The starting design is a nanobody modelled against a limonene-1,2-epoxide hydrolase domain-containing protein from Mycobacteriaceae. All three of its CDR loops meet the target, along with part of its framework.

Target sequence: MTAEEIVRAEIAAWGSNDVDEVMSHFAEDATFDIGPDWPKLSGRDAIHEMMKAFFAGGKCVDLEIRHLAVDGEVVLMERRDHWVVDGKQMSWPVMGAYEVRDEKITAWREYFYPPKE

Starting nanobody: QVQLVESGGGSVQAGGSLRLSCAASGNIRTIISMGWFRQAPGKEREGVAALLTDSSYTYYADSVKGRFTVSLDNAKNTVYLQMNSLKPEDTALYYCAALDFVPNDSRGQGYLYVYWGQGTQVTVSA

Structure prediction before any mutation:
Amino acid sequence: MTAEEIVRAEIAAWGSNDVDEVMSHFAEDATFDIGPDWPKLSGRDAIHEMMKAFFAGGKCVDLEIRHLAVDGEVVLMERRDHWVVDGKQMSWPVMGAYEVRDEKITAWREYFYPPKE
Amino acid sequence: QVQLVESGGGSVQAGGSLRLSCAASGNIRTIISMGWFRQAPGKEREGVAALLTDSSYTYYADSVKGRFTVSLDNAKNTVYLQMNSLKPEDTALYYCAALDFVPNDSRGQGYLYVYWGQGTQVTVSA
Repeated sequence: MTAEEIVRAEIAAWGSNDVDEVMSHFAEDATFDIGPDWPKLSGRDAIHEMMKAFFAGGKCVDLEIRHLAVDGEVVLMERRDHWVVDGKQMSWPVMGAYEVRDEKITAWREYFYPPKE
Repeated sequence: QVQLVESGGGSVQAGGSLRLSCAASGNIRTIISMGWFRQAPGKEREGVAALLTDSSYTYYADSVKGRFTVSLDNAKNTVYLQMNSLKPEDTALYYCAALDFVPNDSRGQGYLYVYWGQGTQVTVSA
């Protein structure tokens, strides 16, 4: 599978709300940077625990890909994430970067703006 | 809204210890992580340590590993930072922070959001 195919499959897996499916494409030494000012997560176990926290907090409807670009083994995307939390539908824009090696995601970085009042 | 109140800062000699506390109150249901950041004069705020509130899984900056320990008392909704073997470079304003998965937004606009405490000063003398 290409880097694009791997990342598209990973993004699509969020709609299942199955943590194991979401984690299926991550390398054991993967890192996850969930945004500015929060410590980077290192290793599949740390990322797995964070994913469990996300799905305990809400239900993912869809991670809507708007645009995607590929630079070798790096995938860049603009998306809008759609969730239901406490019965309320929520969404927000995200820019993401993914590094792929040996058909596994080795780094995942998220960029977004805080909500406006 | 979430309110975070830090305490436990102070002055100490190099090699000493301090314990910071941060009590969380308000609508904390969607808080998925709590942790500590610091900012020295003229520097950017940096992450120090954090934990996941549901699993107690912990993360540390490399500069503090083995010296600092983050922990959570769920009954008190209070996160602690035990700082041992303090060095002058640990001198900073220390902030408690809480990561809210989806803050309540009346317009339906969700977002990962960080609530901040007021900060507590830690000063380490050579």

Residues are numbered sequentially along each chain, without an antibody numbering scheme. The nanobody's Ser33, Phe37, Ala97, Leu99 and Val114 gather around Trp38, in a target loop. CDR2 lies along the target helix bearing Ala46, Glu49, Met50 and Ala53. From CDR3, Phe101 reaches the target's Trp83, Val85 and Trp92, while Leu112 meets its Phe54 and Phe112.

Every structure and outcome here is a model's prediction, untested by experiment. Each mutant is built on, and compared with, the best design so far, called the template.

Q: What do G35D in CDR1 and Y111R in CDR3 do?

A: They make a poorer predicted binder. Asp35 presses against the target's Trp38, which glycine only grazed. Arg111 keeps tyrosine's contact with the target's Pro115 but loses Pro114. Putting a charge beside a tryptophan and removing a ring from the prolines could both be costly.

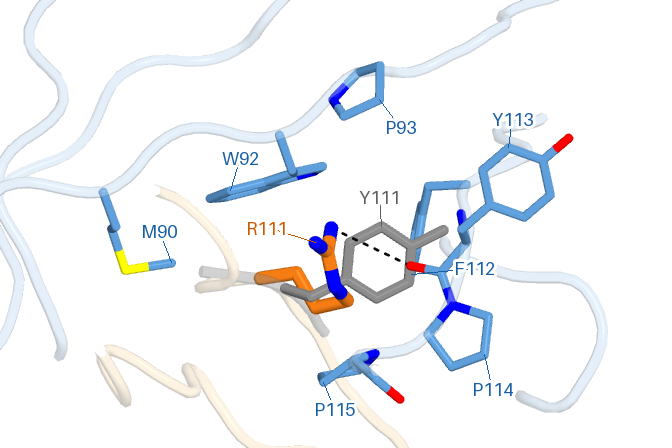
Y111R, with the old side chain in gray, the new in orange, and target residues including Trp92, Pro114 and Pro115 in blue. The close-ups each come from a single predicted structure, whose polar contacts are dashed; the text counts only contacts that most of the models share.

Q: How does Y57L in CDR2 fare with Y111V?

A: This mutant is also a poorer predicted binder. Leu57 preserves contact with the target's Ala46 and Glu49. Val111, however, leaves the two prolines and only brushes the target's Trp92, Phe112 and Tyr113. Valine may be too short here, though the paired edits leave that uncertain.

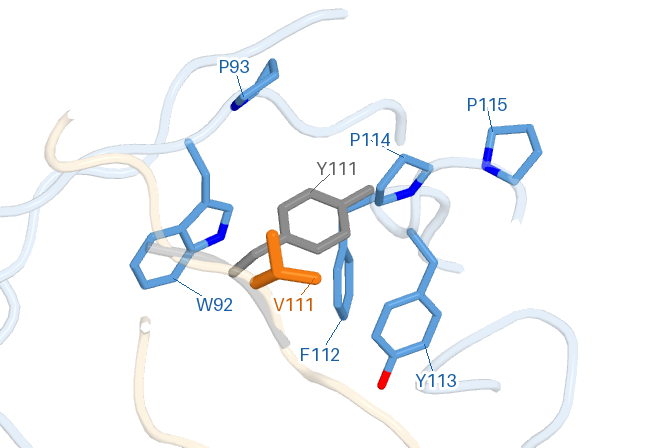
Y111V near the target's Trp92, Phe112, Pro114 and Pro115.

Q: What about Y57K alone?

A: The result is a poorer predicted binder. Lys57 still touches the target's Glu49, but forms no salt bridge and gives up Ala46. Elsewhere, the nanobody's Ala97 loses the target's Trp38. A broad ring seems to cover this helix better than a flexible, charged chain.

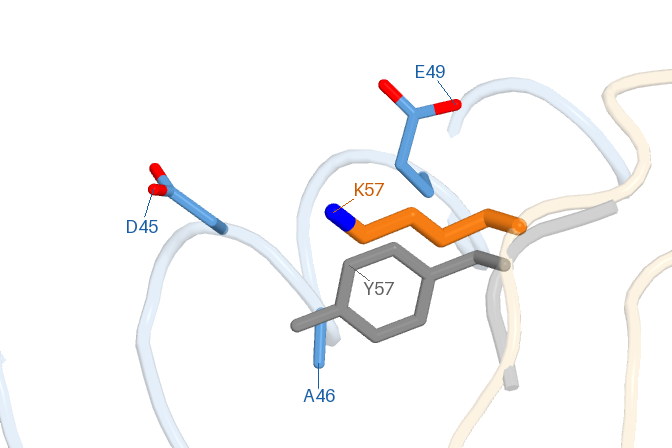
Y57K beside the target's Asp45, Ala46 and Glu49.

Q: What comes of I28T in CDR1 with Q109D in CDR3?

A: The pair gives a better predicted binder and becomes the template. Neither isoleucine nor threonine at 28 holds a lasting contact, and Asp109 skims the target's Met90 and Ser91 just as glutamine did. The contacts do not explain the gain, and neither edit can be credited alone.

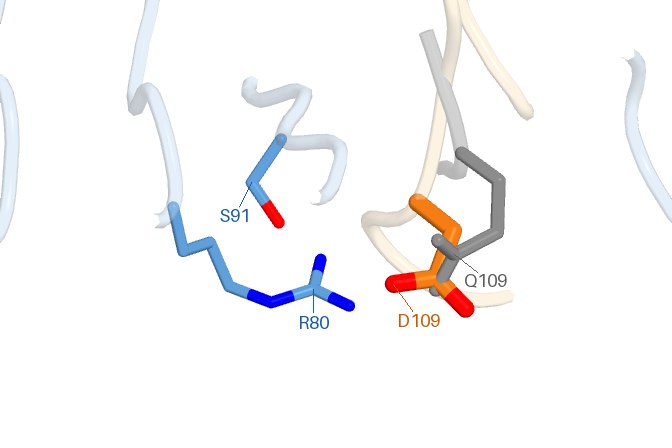
Q109D with the target's Arg80 and Ser91.

Q: Next, what happens with R29K in CDR1 and L99P in CDR3?

A: The mutant is a far poorer predicted binder, and the model cannot place it reliably. In the template, Arg29 forms a salt bridge with the target's Asp86, and Leu99 leans on its Trp38. Lysine keeps the charge, whereas proline shortens the side chain and restricts the backbone. That makes L99P the likelier cause, but only by inference.

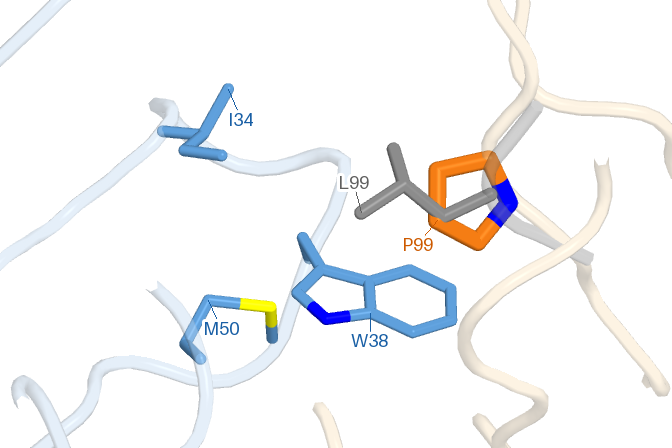
L99P with the target's Ile34, Trp38 and Met50.

Q: What is the effect of F101R in CDR3?

A: It yields a poorer predicted binder. Phe101 nestles among the target's Phe54, Gly57, Trp83, Val85 and Trp92. Arginine retains only Phe54 and Trp83, adding a hydrogen bond to the Phe54 backbone. The salt bridge from the nanobody's framework Arg45 to the target's Asp37 also disappears. The new hydrogen bond apparently cannot replace a ring in this hydrophobic patch.

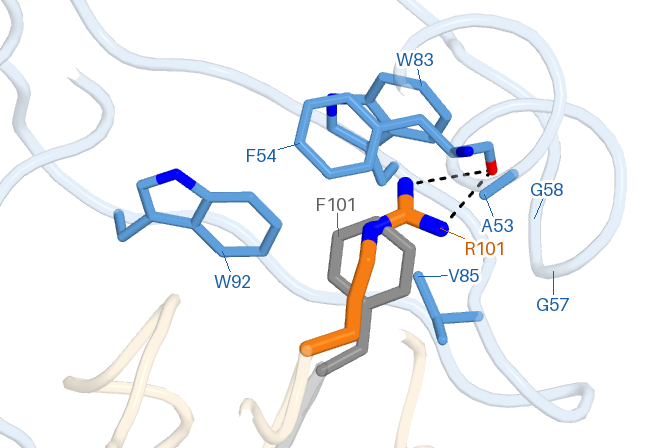
F101R among the target's Phe54, Gly57, Trp83, Val85 and Trp92.

Q: How do two aromatic edits in CDR3, D109W and L112Y, play out?

A: Together they produce a poorer predicted binder. Trp109 settles against the target's Met90 and Trp92. Tyr112 leaves the target's Phe54, which leucine touched, to lie along its Phe112 to Pro115 stretch and hydrogen-bond to the backbone there. The nanobody repositions, and its Ser33 and Phe37 lose the target's Trp38. The local gains may come at the expense of the wider fit.

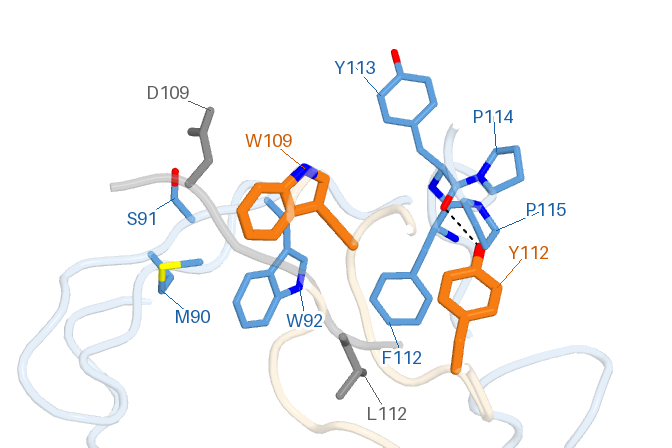
L112Y and D109W near the target's Met90, Trp92, Phe112 and Tyr113, with the old binder laid onto the new pose.

Q: What do D54E in CDR2 and R107K in CDR3 bring?

A: The mutant is neither a better nor a poorer predicted binder to any clear degree, so the template stays. Glu54 grazes the target's Ala56 as aspartate did, and Lys107 drops arginine's faint contact with its Glu117. Both edits conserve charge at lightly engaged positions, which may be why little changes.

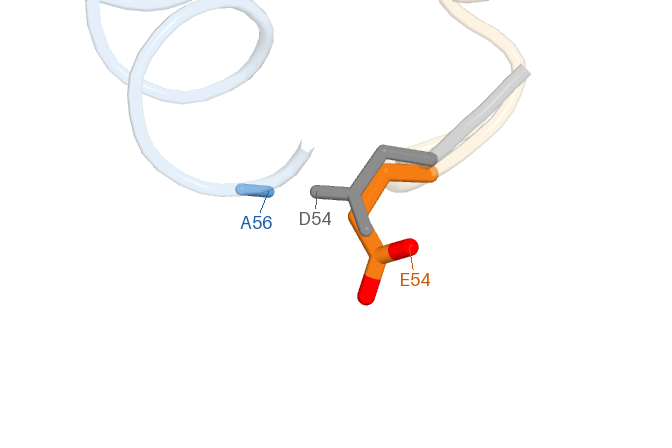
D54E beside the target's Ala56.

Q: What follows from I32N in CDR1 and A97Y at the base of CDR3?

A: A far poorer predicted binder results. Ile32 rested on the target's Phe54, whereas asparagine hydrogen-bonds to the backbone of its Gly57. Ala97 sat against the target's Trp38, but tyrosine only brushes its Ala53. The nanobody sits differently, with Ser33 and Phe37 pulled off that tryptophan. Crowding at 97 and lost hydrophobic contact at 32 are both plausible causes.

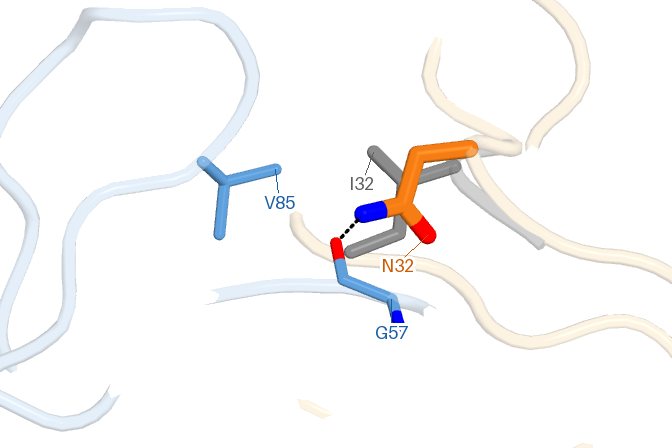
I32N near the target's Gly57 and Val85, with the old binder laid onto the new pose.

Q: Where does Y113Q in CDR3 lead?

A: It leads to a poorer predicted binder. The nanobody's Tyr113 lies against the target's Pro115, while glutamine finds no stable partner. The Arg45 salt bridge to the target's Asp37 goes too. Aromatic rings pair well with proline, and that pairing is probably missed.

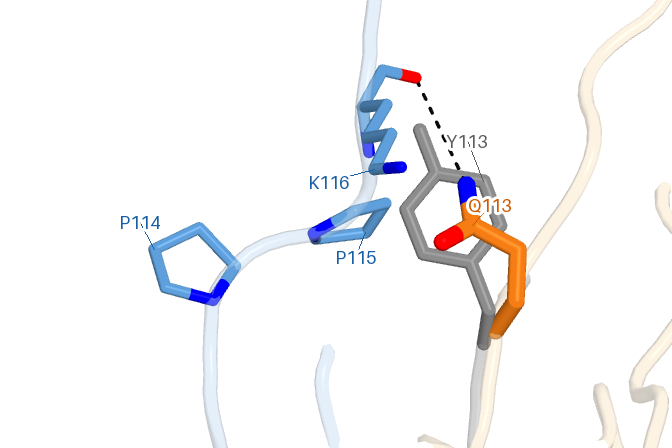
Y113Q by the target's Pro114, Pro115 and Lys116.

Q: How about Y59G in CDR2 with G110R in CDR3?

A: This is a far poorer predicted binder. Removing the ring at 59 removes its contact with the target's Leu41. Gly110 lay lightly along the target's Met90, Ser91 and Trp92, but arginine reaches to its Pro115 instead. The Arg45 salt bridge is again absent. Either the missing ring or the added bulk could be responsible.

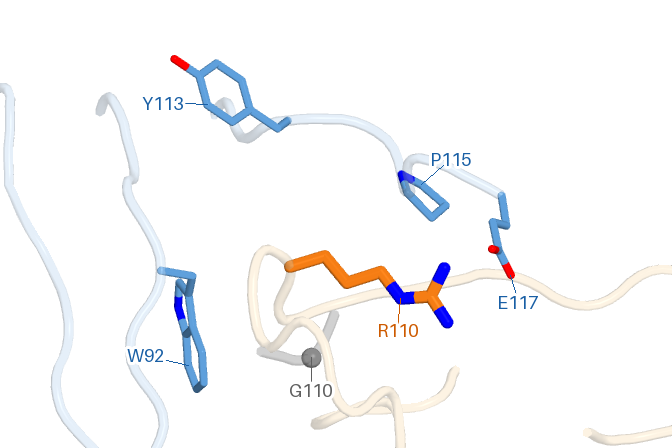
G110R with the target's Trp92, Tyr113, Pro115 and Glu117, the old binder laid onto the new pose.

Q: What happens when CDR2 takes S55Y and Y59F?

A: The design becomes a far poorer predicted binder. Ser55 lightly touched the target's Glu49 and Tyr59 met its Leu41, but neither replacement keeps a persistent contact. The nanobody's Phe37 and Arg45 both lose the target's Asp37. Bulk at 55 or the missing hydroxyl at 59 may unseat the loop.

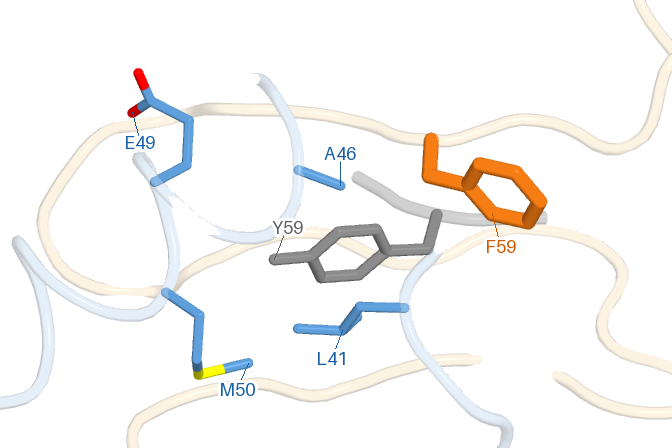
Y59F near the target's Leu41, Ala46, Glu49 and Met50.

Q: And S55G in CDR2 with F101E in CDR3?

A: They give a far poorer predicted binder, with no dependable placement on the target. Glycine removes the small side chain beside the target's Glu49, and glutamate replaces the ring amid its Phe54, Trp83 and Trp92. As with F101R, a charge probably suits that patch badly, although S55G may contribute.

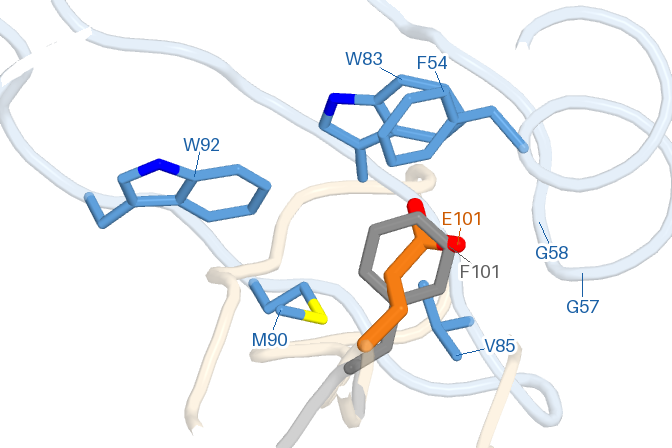
F101E among the target's Phe54, Trp83, Val85 and Trp92, with the mutant laid onto the earlier design's pose.

Q: What does S33A in CDR1 do?

A: It makes a better predicted binder and is carried forward. Alanine touches the target's Trp38 as serine did, but without a hydroxyl, which plausibly suits the tryptophan's nonpolar face. Nearby contacts rearrange: the nanobody's Ala50 meets Trp38 as Ala97 leaves it, and its Val102 takes over the target's Trp92 from Phe101.

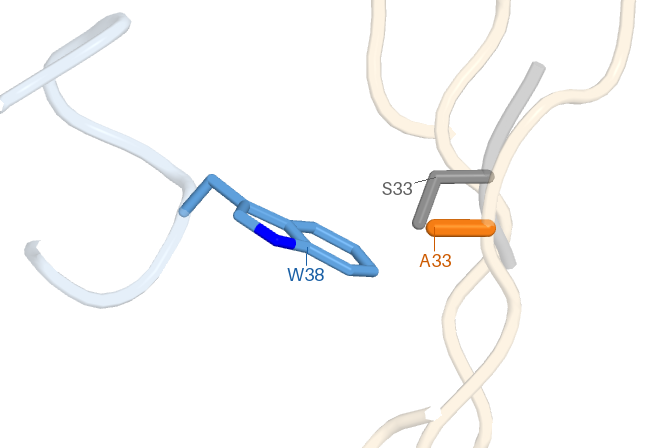
S33A against the target's Trp38.

Q: How do D54R in CDR2 and L112S in CDR3 compare with the template?

A: They make a far poorer predicted binder. Leu112 fitted among the target's Ile34, Phe54 and Phe112, and serine holds none of them. Arg54 only skims the target's Ala53, where aspartate sat firmly. The nanobody moves, taking its Tyr59 off the target's Leu41. Losing a hydrophobic anchor is a likely cause, though the charge reversal may also matter.

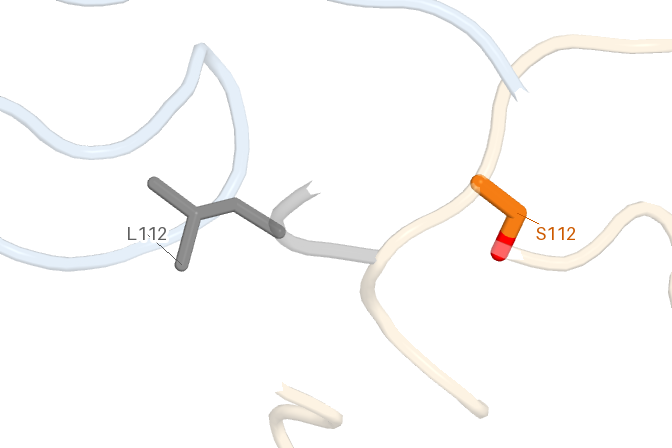
L112S, with the old binder laid onto the new pose and no target residue close enough to draw.

The best design overall carries I28T, Q109D and S33A. It is a better predicted binder than the start, with a moderately confident modelled interface.

Final nanobody: QVQLVESGGGSVQAGGSLRLSCAASGNTRTIIAMGWFRQAPGKEREGVAALLTDSSYTYYADSVKGRFTVSLDNAKNTVYLQMNSLKPEDTALYYCAALDFVPNDSRGDGYLYVYWGQGTQVTVSA

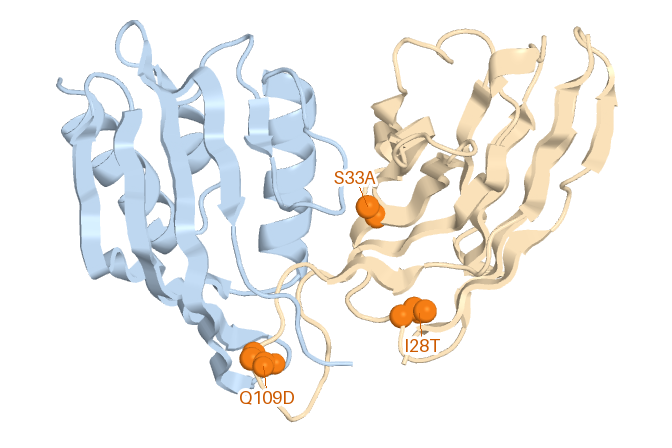
The final complex, with the target in pale blue, the nanobody in pale orange and side chains that differ from the start as orange spheres.

For this target, the predictions favor a largely nonpolar grip. The target's Trp38 is best served by small alanines at nanobody positions 33 and 50, alongside Phe37, Leu99 and Val114. The target's Phe54 and its neighbours call for hydrophobic side chains: Ile32, an aromatic Phe101 and a medium-sized Leu112. Tyrosines are favored at 57 and 59 along the target's Ala46 and Leu41, at 111 by its Trp92 and Glu110, and at 113 against its Pro115. Polar links complete the modelled interface, from the nanobody's Arg29, Arg45 and Ser55 to the target's Asp86, Asp37 and Glu49, respectively.

Single edits argue against arginine at 101, lysine at 57 and glutamine at 113. Paired edits suggest, less firmly, avoiding proline at 99, bulk at 55, 97 or 110, and serine or tyrosine at 112. The predictions also give little reason to chase new contacts that pull the nanobody away from the target's Trp38.